Scientist: What surface does the binder cover?

Colleague: The C-terminal region of a DUF4411 family protein from Thermocrinis ruber: helices and loops with both hydrophobic and charged side chains. Every structure and binding effect here comes from computation, not measurement.

Scientist: The target sequence is MSEIRFIVDSSTLSNFARAGYLNLLKTLFYAGLLTTSDVIEEIERGSEKYPELRTVINEQNLWLKVVDELTEEEQSLIRNLRITHEEFEEGADASLLAVAKERNLVLITDDRYLKKVAEQEGVKVVGTVEILEEAINKGLIRSAEELKQIVIDMAHLARFRLKDSDLKRLGLSLDL

The starting 63-residue minibinder is MPRYLTDEEADAIMEEMAAEVRRRGIKTWSEFYDLMEEFIDDPSIRVDPGKLLEALRLKLLDQ

A model of the two together, with the target as the first chain:
């Protein structure tokens, strides 16, 4: 009955880990969140510079599920995506998109190019703003002050800025 | 490992940031993030947004 419905890219995992909010993802996706071995490889390389990324590595056998085997259809799609999109030649985006498409999963990414190609392939995409909306709806973020802390920590510690339109959507005002 | 600013560090930064908010007419989060990076570009420092924004508001009202 309960199914894993989401697959996440490396930058989203990195942003939440570096900002200190990986536990927010763990709580939201306690039934499981999928990723690929290519994503784990990217996170592991990044952990040399950002040791906090090891918290992602430590979750691999818990709530963060890593794809065991790729199907022949997935492998074929990955090869095609890497040939047709220079941006996918290296890294994890081709495998993420292929798994999301073939398994009918929602892809979590804030990358504009990956989002564009995923939507062209019929894959539904959500980003960080939708994750934070869901955390608010579930009572995991309980006040505007808590939300401001998360947004500021992401901008400052993870170098990831939500757009002004996303912050407005979340109900945040600067109030200066 | 991040730490908060001391009261002395914060007060010095807030006075200068408030002057720049007024001078530039900062109104958007994007502009504010740019300003914050100019004054607090150290990932070992965690920012308390409640204290930061309230202190800025108070300094802006004083002038």
């Amino acid at each position: 009955m309960s199914e894993i419905r989401f697959i996440v890219d490396s930058s989203t995992l990195s942003n939440f880990a570096r900002a200190g909010y990986l536990n927010l993802l763990k709580t939201l996706f306690y039934a499981g969140l999928l990723t690929t071995s290519d994503v784990i490889e990217e996170i592991e390389r990044g952990s040399e510079k950002y040791p906090e990324l090891r918290t992602v590595i430590n979750e691999q056998n818990l709530w963060l599920k890593v794809v065991d085997e790729l199907t022949e259809e997935e492998q074929s799609l990955i090869r095609n995506l890497r040939i047709t999109h220079e941006e996918f030649e290296e890294g994890a985006d081709a495998s993420l998109l292929a798994v999301a498409k073939e398994r009918n999963l929602v892809l979590i990414t804030d990358d504009r190019y990956l989002k564009k190609v995923a939507e062209q392939e019929g894959v539904k995409v959500v980003g960080t703003v939708e994750i934070l909306e869901e955390a608010i709806n579930k009572g995991l973020i309980r006040s505007a002050e808590e939300l401001k802390q998360i947004v500021i920590d992401m901008a400052h510690l993870a170098r990831f800025r939500l757009k002004d339109s996303d912050l407005k959507r979340l109900g945040l005002s600067l109030d200066l | 490992m991040p730490r908060y600013l001391t009261d002395e560090e914060a007060d010095a930064i807030m006075e200068e940031m408030a002057a720049e908010v007024r001078r530039r007419g900062i109104k958007t989060w994007s502009e504010f993030y740019d300003l914050m990076e100019e004054f607090i570009d150290d990932p070992s420092i965690r920012v308390d947004p409640g204290k930061l924004l309230e202190a800025l508001r108070l300094k802006l009202l004083d002038q």

Take Y33F+L61A. Binder Y33, in helix 2, rests against target A155 and R161, while L61, in helix 3, has no steady contact. Harmful or helpful?

Colleague: Helpful, the prediction says, so this becomes the parent sequence. F33 keeps those contacts and adds target V151 and L167. Losing the hydroxyl probably suits these hydrophobic neighbours, though L61A may share the credit.

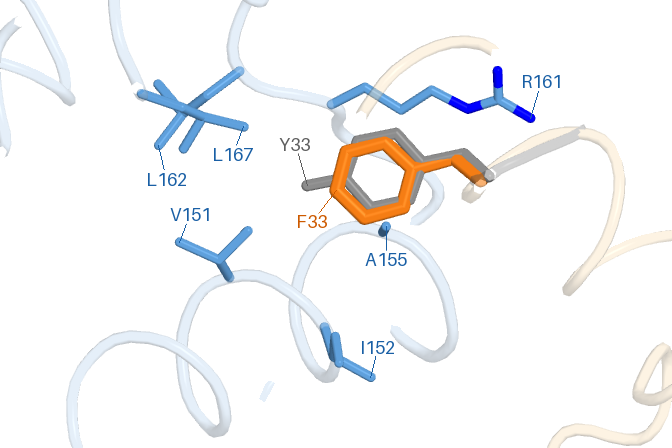
Y33F among target V151, I152, A155, R161, L162 and L167, with the old side chain gray, the new orange and the target blue. Dashes in these pictures mark polar contacts in a single prediction; the description keeps to bonds found in a majority of the models.

Scientist: P43M replaces a loop proline that grazes target H156 and L157. Its effect on binding?

Colleague: Neutral, as modelled, so the parent stays. Methionine leans on target R159, apparently trading one peripheral contact for another.

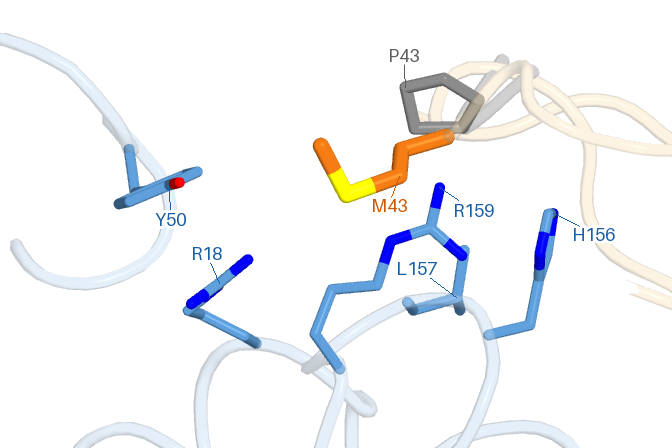
P43M with target H156, L157 and R159.

Scientist: S30, in helix 2, hydrogen-bonds to target D164 through its backbone. Briefly: S30G and binding?

Colleague: No real effect predicted, and it isn't kept. Glycine makes the same backbone bond, so the serine side chain seems dispensable.

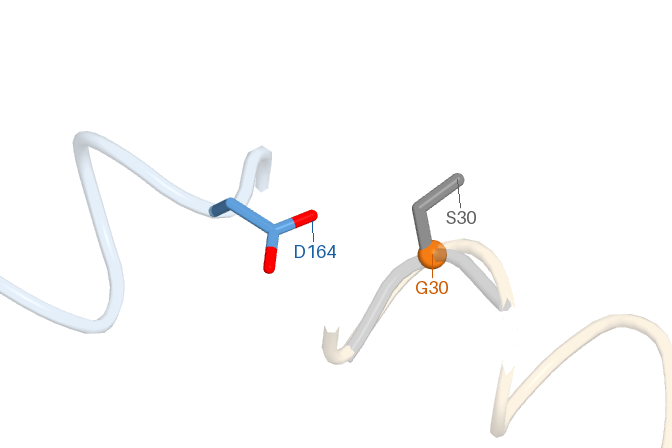
S30G with target D164.

Scientist: F32, in helix 2, lies against target L174. Which way does binding move with F32E?

Colleague: Sharply downward in the prediction, which finds no reliable binding arrangement. Putting a charge against a leucine is probably costly.

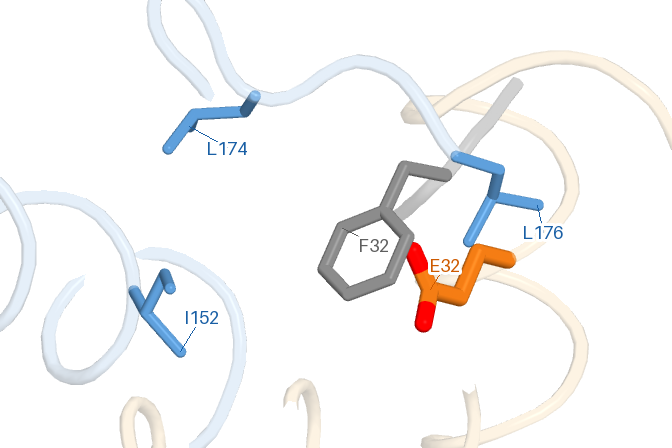
F32E with target I152, L174 and L176.

Scientist: M36, further along that helix, touches target I152. Is M36R harmful or helpful?

Colleague: Harmful, by the prediction. Arginine still touches I152 and hydrogen-bonds to target H156, but the binder's loop loses backbone bonds to H156 and Q149 and a salt bridge to D153. The long, charged side chain may unsettle that loop.

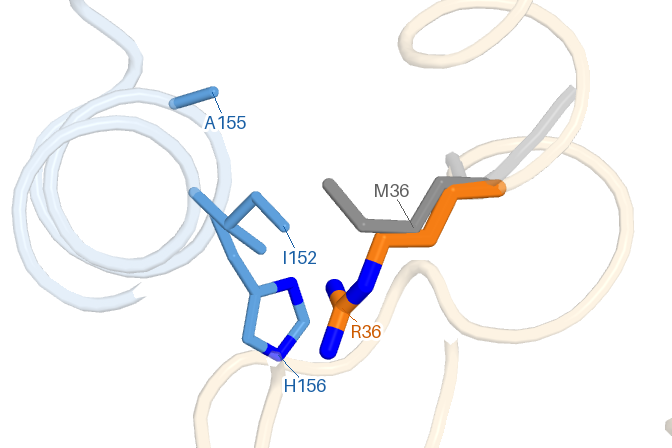
M36R with target I152, A155 and H156.

Scientist: K27, in the loop before helix 2, only brushes target L174. What's the effect of K27I?

Colleague: Negative for predicted binding. Isoleucine makes no steady target contact, and losing such a faint touch doesn't explain the drop.

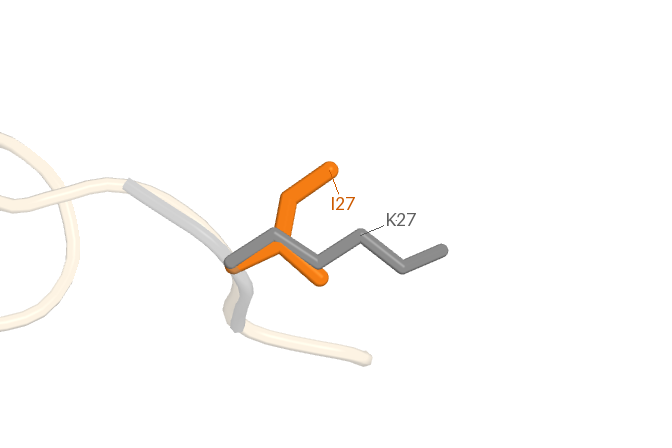
K27I, with no target residue close enough to draw.

Scientist: M14, in helix 1, has no lasting contact with the target. Briefly: M14A and binding?

Colleague: It improves predicted binding and joins the parent sequence. Alanine makes no contact either, but binder F33 gains target I152 and binder R46 settles against D153, while binder V47 leaves H156. The benefit looks indirect, perhaps from a shift in how the binder's helices sit.

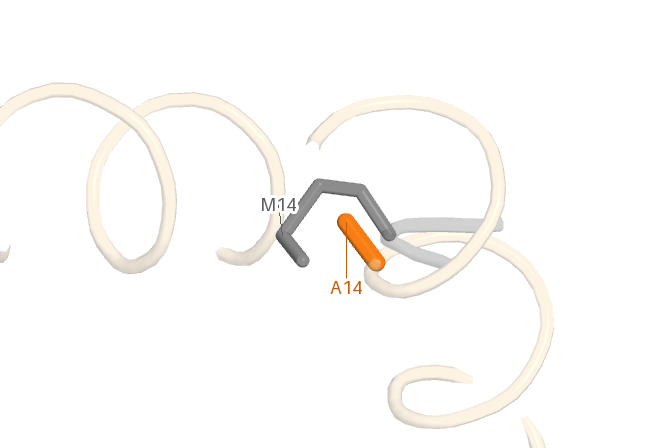
M14A, with no target residue near enough to show.

Scientist: P49, in helix 3, meets target K148, Q149 and I152. Which direction for P49A?

Colleague: Upward: modelled binding improves, and the mutation is carried forward. Alanine keeps Q149 and I152 and adds a backbone hydrogen bond to Q149. Proline lacks the amide hydrogen that alanine offers, which may explain the gain.

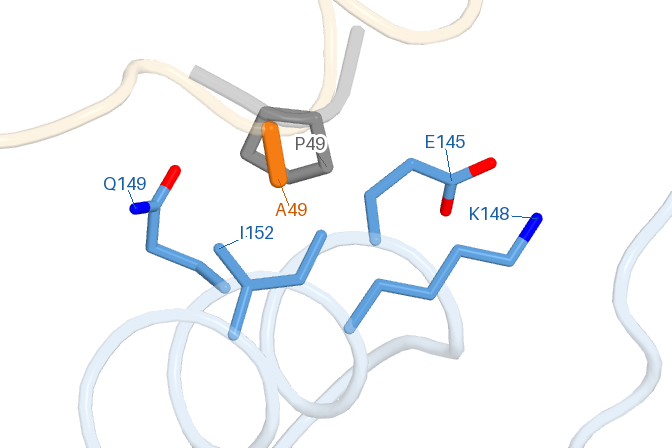
P49A with target K148, Q149 and I152.

Scientist: D34, in helix 2, forms a salt bridge with target R161. Is D34Q harmful or helpful?

Colleague: Neither, the prediction suggests, so the parent stands. Glutamine hydrogen-bonds to R161, so a neutral polar partner seems sufficient here.

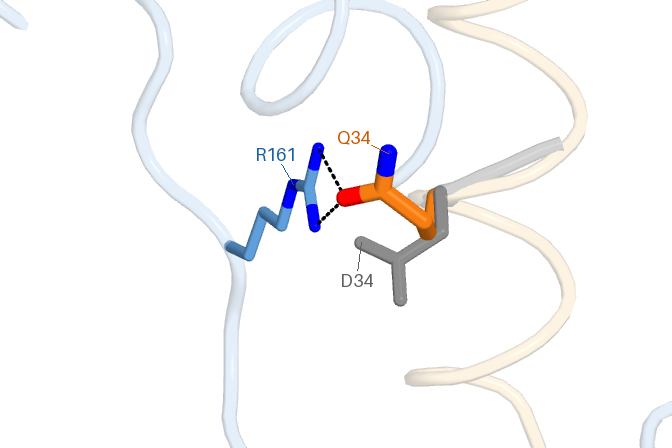
D34Q with target R161.

Scientist: Consider R46H+L53E. Loop residue R46 makes a salt bridge with target D153 and a hydrogen bond to the A19 backbone. L53, in helix 3, skims target K148, I152, L174 and L176. The effect?

Colleague: Negative, as computed. Histidine gives up both bonds and touches target L157, while glutamate forms a salt bridge with K148. That new pair apparently doesn't cover the losses, though either mutation could be responsible.

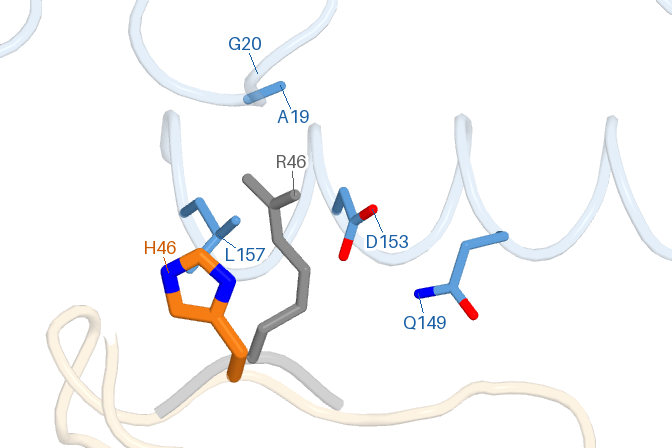
R46H with target A19, Q149, D153 and L157.

Scientist: In the parent, F33 contacts target I152, A155, R161 and L167. Loop residue V47 touches I152 and bonds to Q149 through its backbone. Briefly: F33Y+V47G and binding?

Colleague: It greatly impairs predicted binding. Tyrosine loses I152 and L167, glycine merely grazes target D153, and binder W29 and S30 lose their backbone bonds to D164. A more polar ring and a floppier loop could both contribute.

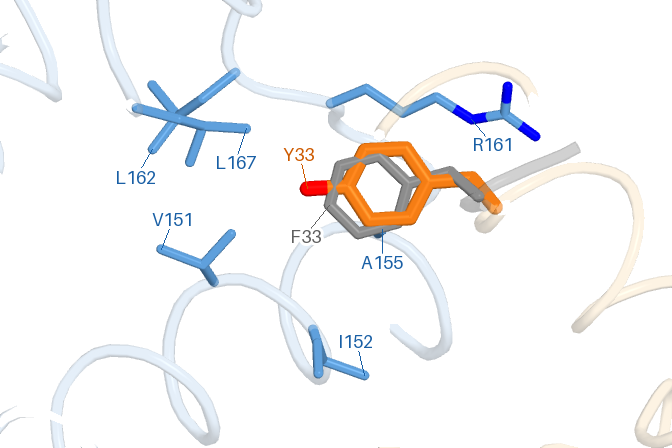
F33Y with target V151, I152, A155, R161 and L167.

Scientist: L56, in helix 3, sits against the target's terminal L176. Which way does binding go with L56M?

Colleague: No clear change is predicted, and leucine stays. Methionine holds the same contact, plausibly because it is flexible, hydrophobic and similar in size.

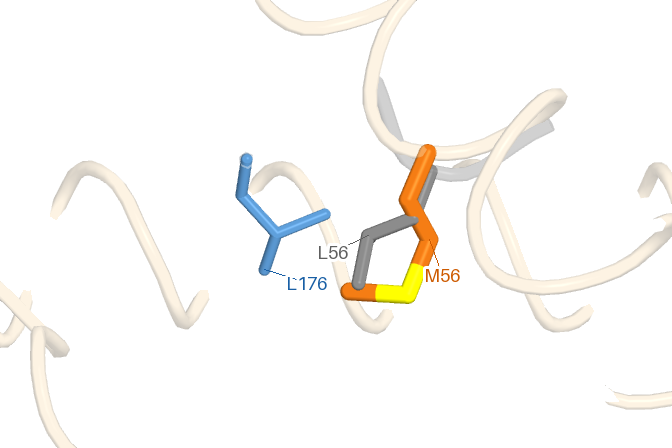
L56M with target L176.

Scientist: And L56W, at that same contact: harmful or helpful?

Colleague: Very harmful, in the model. Tryptophan makes no steady target contact, binder V21 also loses L176, and binder W29 loses I152. The rigid double ring is probably too bulky for a space that accepts leucine or methionine.

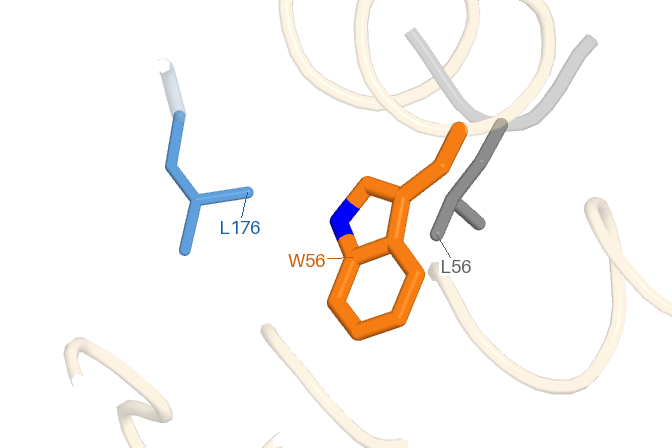
L56W with target L176.

Scientist: F32E+F33N replaces both phenylalanines, which together cover target I152, A155, R161, L167 and L174. What's the effect?

Colleague: Strongly negative, with no dependable complex predicted. Two polar residues presumably spoil the hydrophobic contact, but F32E did this alone, so we learn little about F33N.

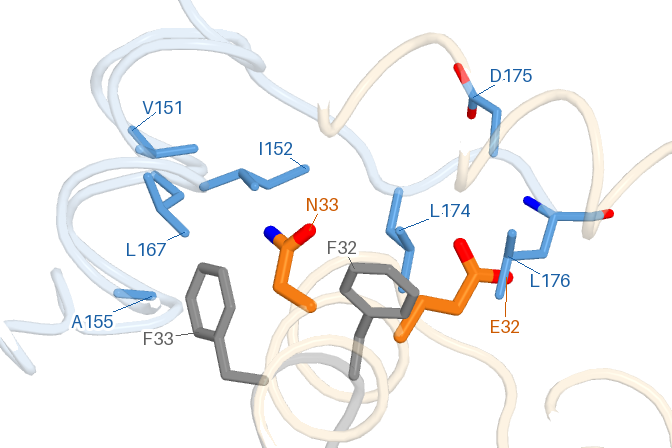
F32E+F33N laid onto the earlier design's pose, with target I152, A155, L167 and L174.

Scientist: F33Y+R46T changes the ring beside target I152 and L167, and the arginine bonded to target A19 and D153. Briefly, what happens to binding?

Colleague: It's predicted to weaken. Tyrosine hydrogen-bonds to the target's L162 backbone but again loses I152 and L167, and threonine makes no steady contact. Both may cost something, since neither is tested alone.

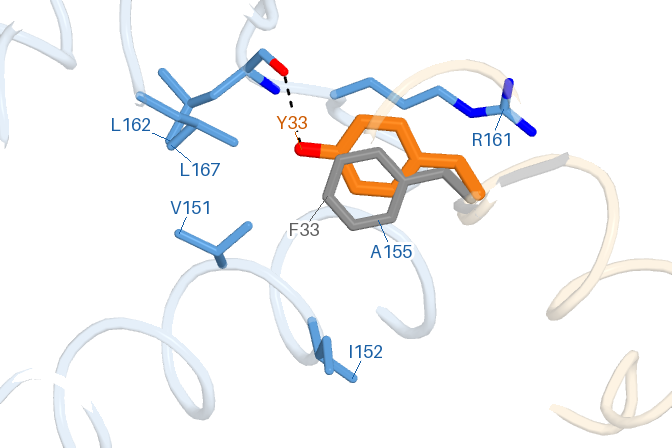
F33Y with target I152, A155, R161, L162 and L167.

Scientist: In helix 2, F32 touches target I152 and L174, and E37 forms salt bridges with target R159 and R161. Which direction for F32S+E37R?

Colleague: Steeply downward, as modelled. Serine only brushes target L176, and the new arginine sits near the like-charged R159. Lost hydrophobic contact and repulsion are both plausible causes, and this mutant can't separate them.

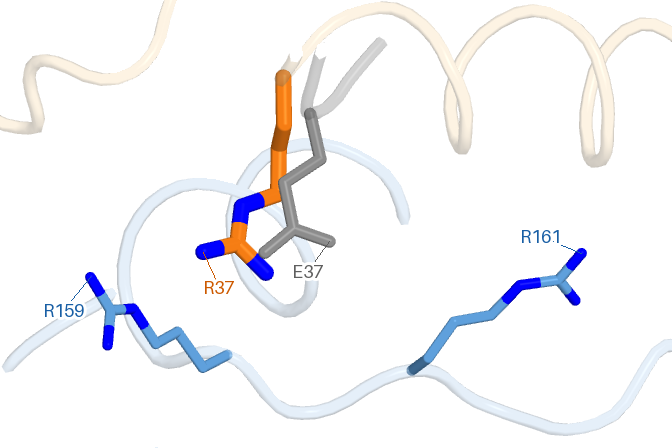
E37R with target R159 and R161.

Scientist: F32L replaces that same ring against target I152 and L174. Harmful or helpful?

Colleague: Neither, in the prediction, so phenylalanine remains. Leucine loses I152 but keeps L174. Set beside the glutamate and serine mutants, this suggests the position needs hydrophobic bulk more than aromaticity.

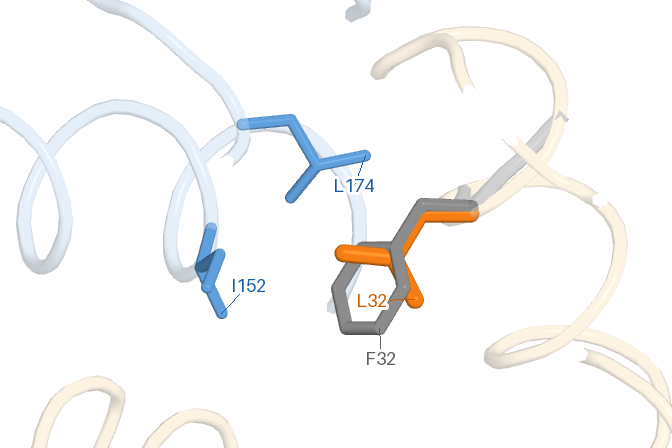
F32L with target I152 and L174.

Scientist: F33L swaps out the ring touching target I152, A155, R161 and L167. Its effect?

Colleague: Neutral, by the calculation, and it isn't adopted. Leucine loses L167 but keeps the others, including a backbone hydrogen bond to R161. A smaller nonpolar side chain seems adequate.

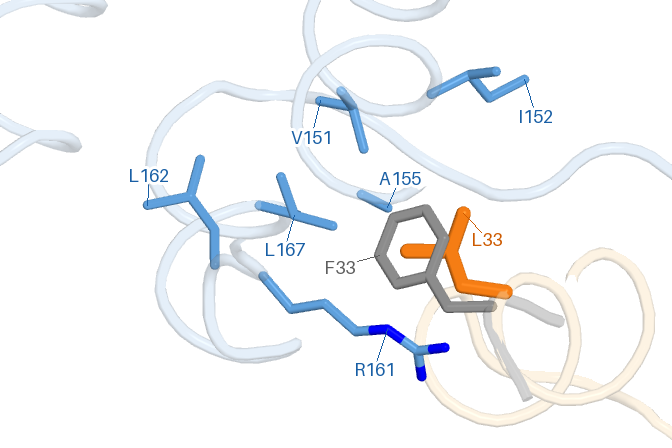
F33L with target I152, A155, R161 and L167.

Scientist: Which design comes out best overall?

Colleague: The one carrying M14A+Y33F+P49A+L61A, predicted to bind far better than the start, with a confidently modelled interface. Its sequence is MPRYLTDEEADAIAEEMAAEVRRRGIKTWSEFFDLMEEFIDDPSIRVDAGKLLEALRLKLADQ

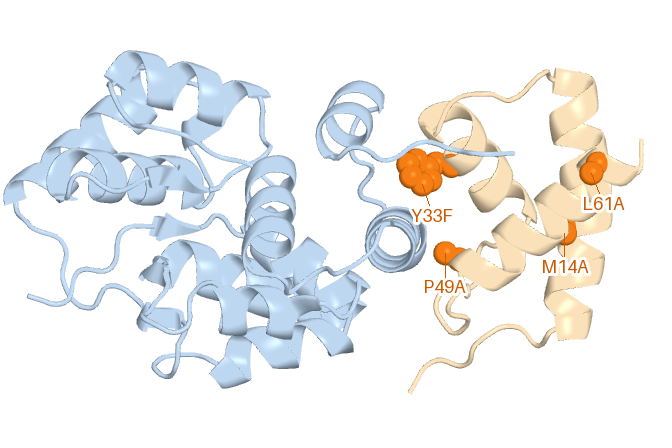
The whole final complex, with the target pale blue, the binder pale orange and side chains differing from the start as orange spheres.

Scientist: So what does this target want from a binder?

Colleague: The predictions favor a hydrophobic face on helix 2, where binder W29, F32, F33 and M36 cover the target's patch around I152, L167 and L174. W29 makes the broadest contact, though no mutant tests it. Positions 32 and 33 take phenylalanine or leucine, and 56 takes leucine or methionine against target L176. Alanine is favored at 49, where the backbone can bond to target Q149, and at 14, away from the interface.

Around that core, they favor keeping binder E37 opposite target R159 and R161, R46 beside D153 and V47 against I152, although those three change only in double mutants. Position 34 accepts aspartate or glutamine, and 30 and 43 tolerate the swaps tried. They argue against glutamate at 32, arginine at 36, isoleucine at 27 and tryptophan at 56, and less certainly against serine at 32 and tyrosine at 33.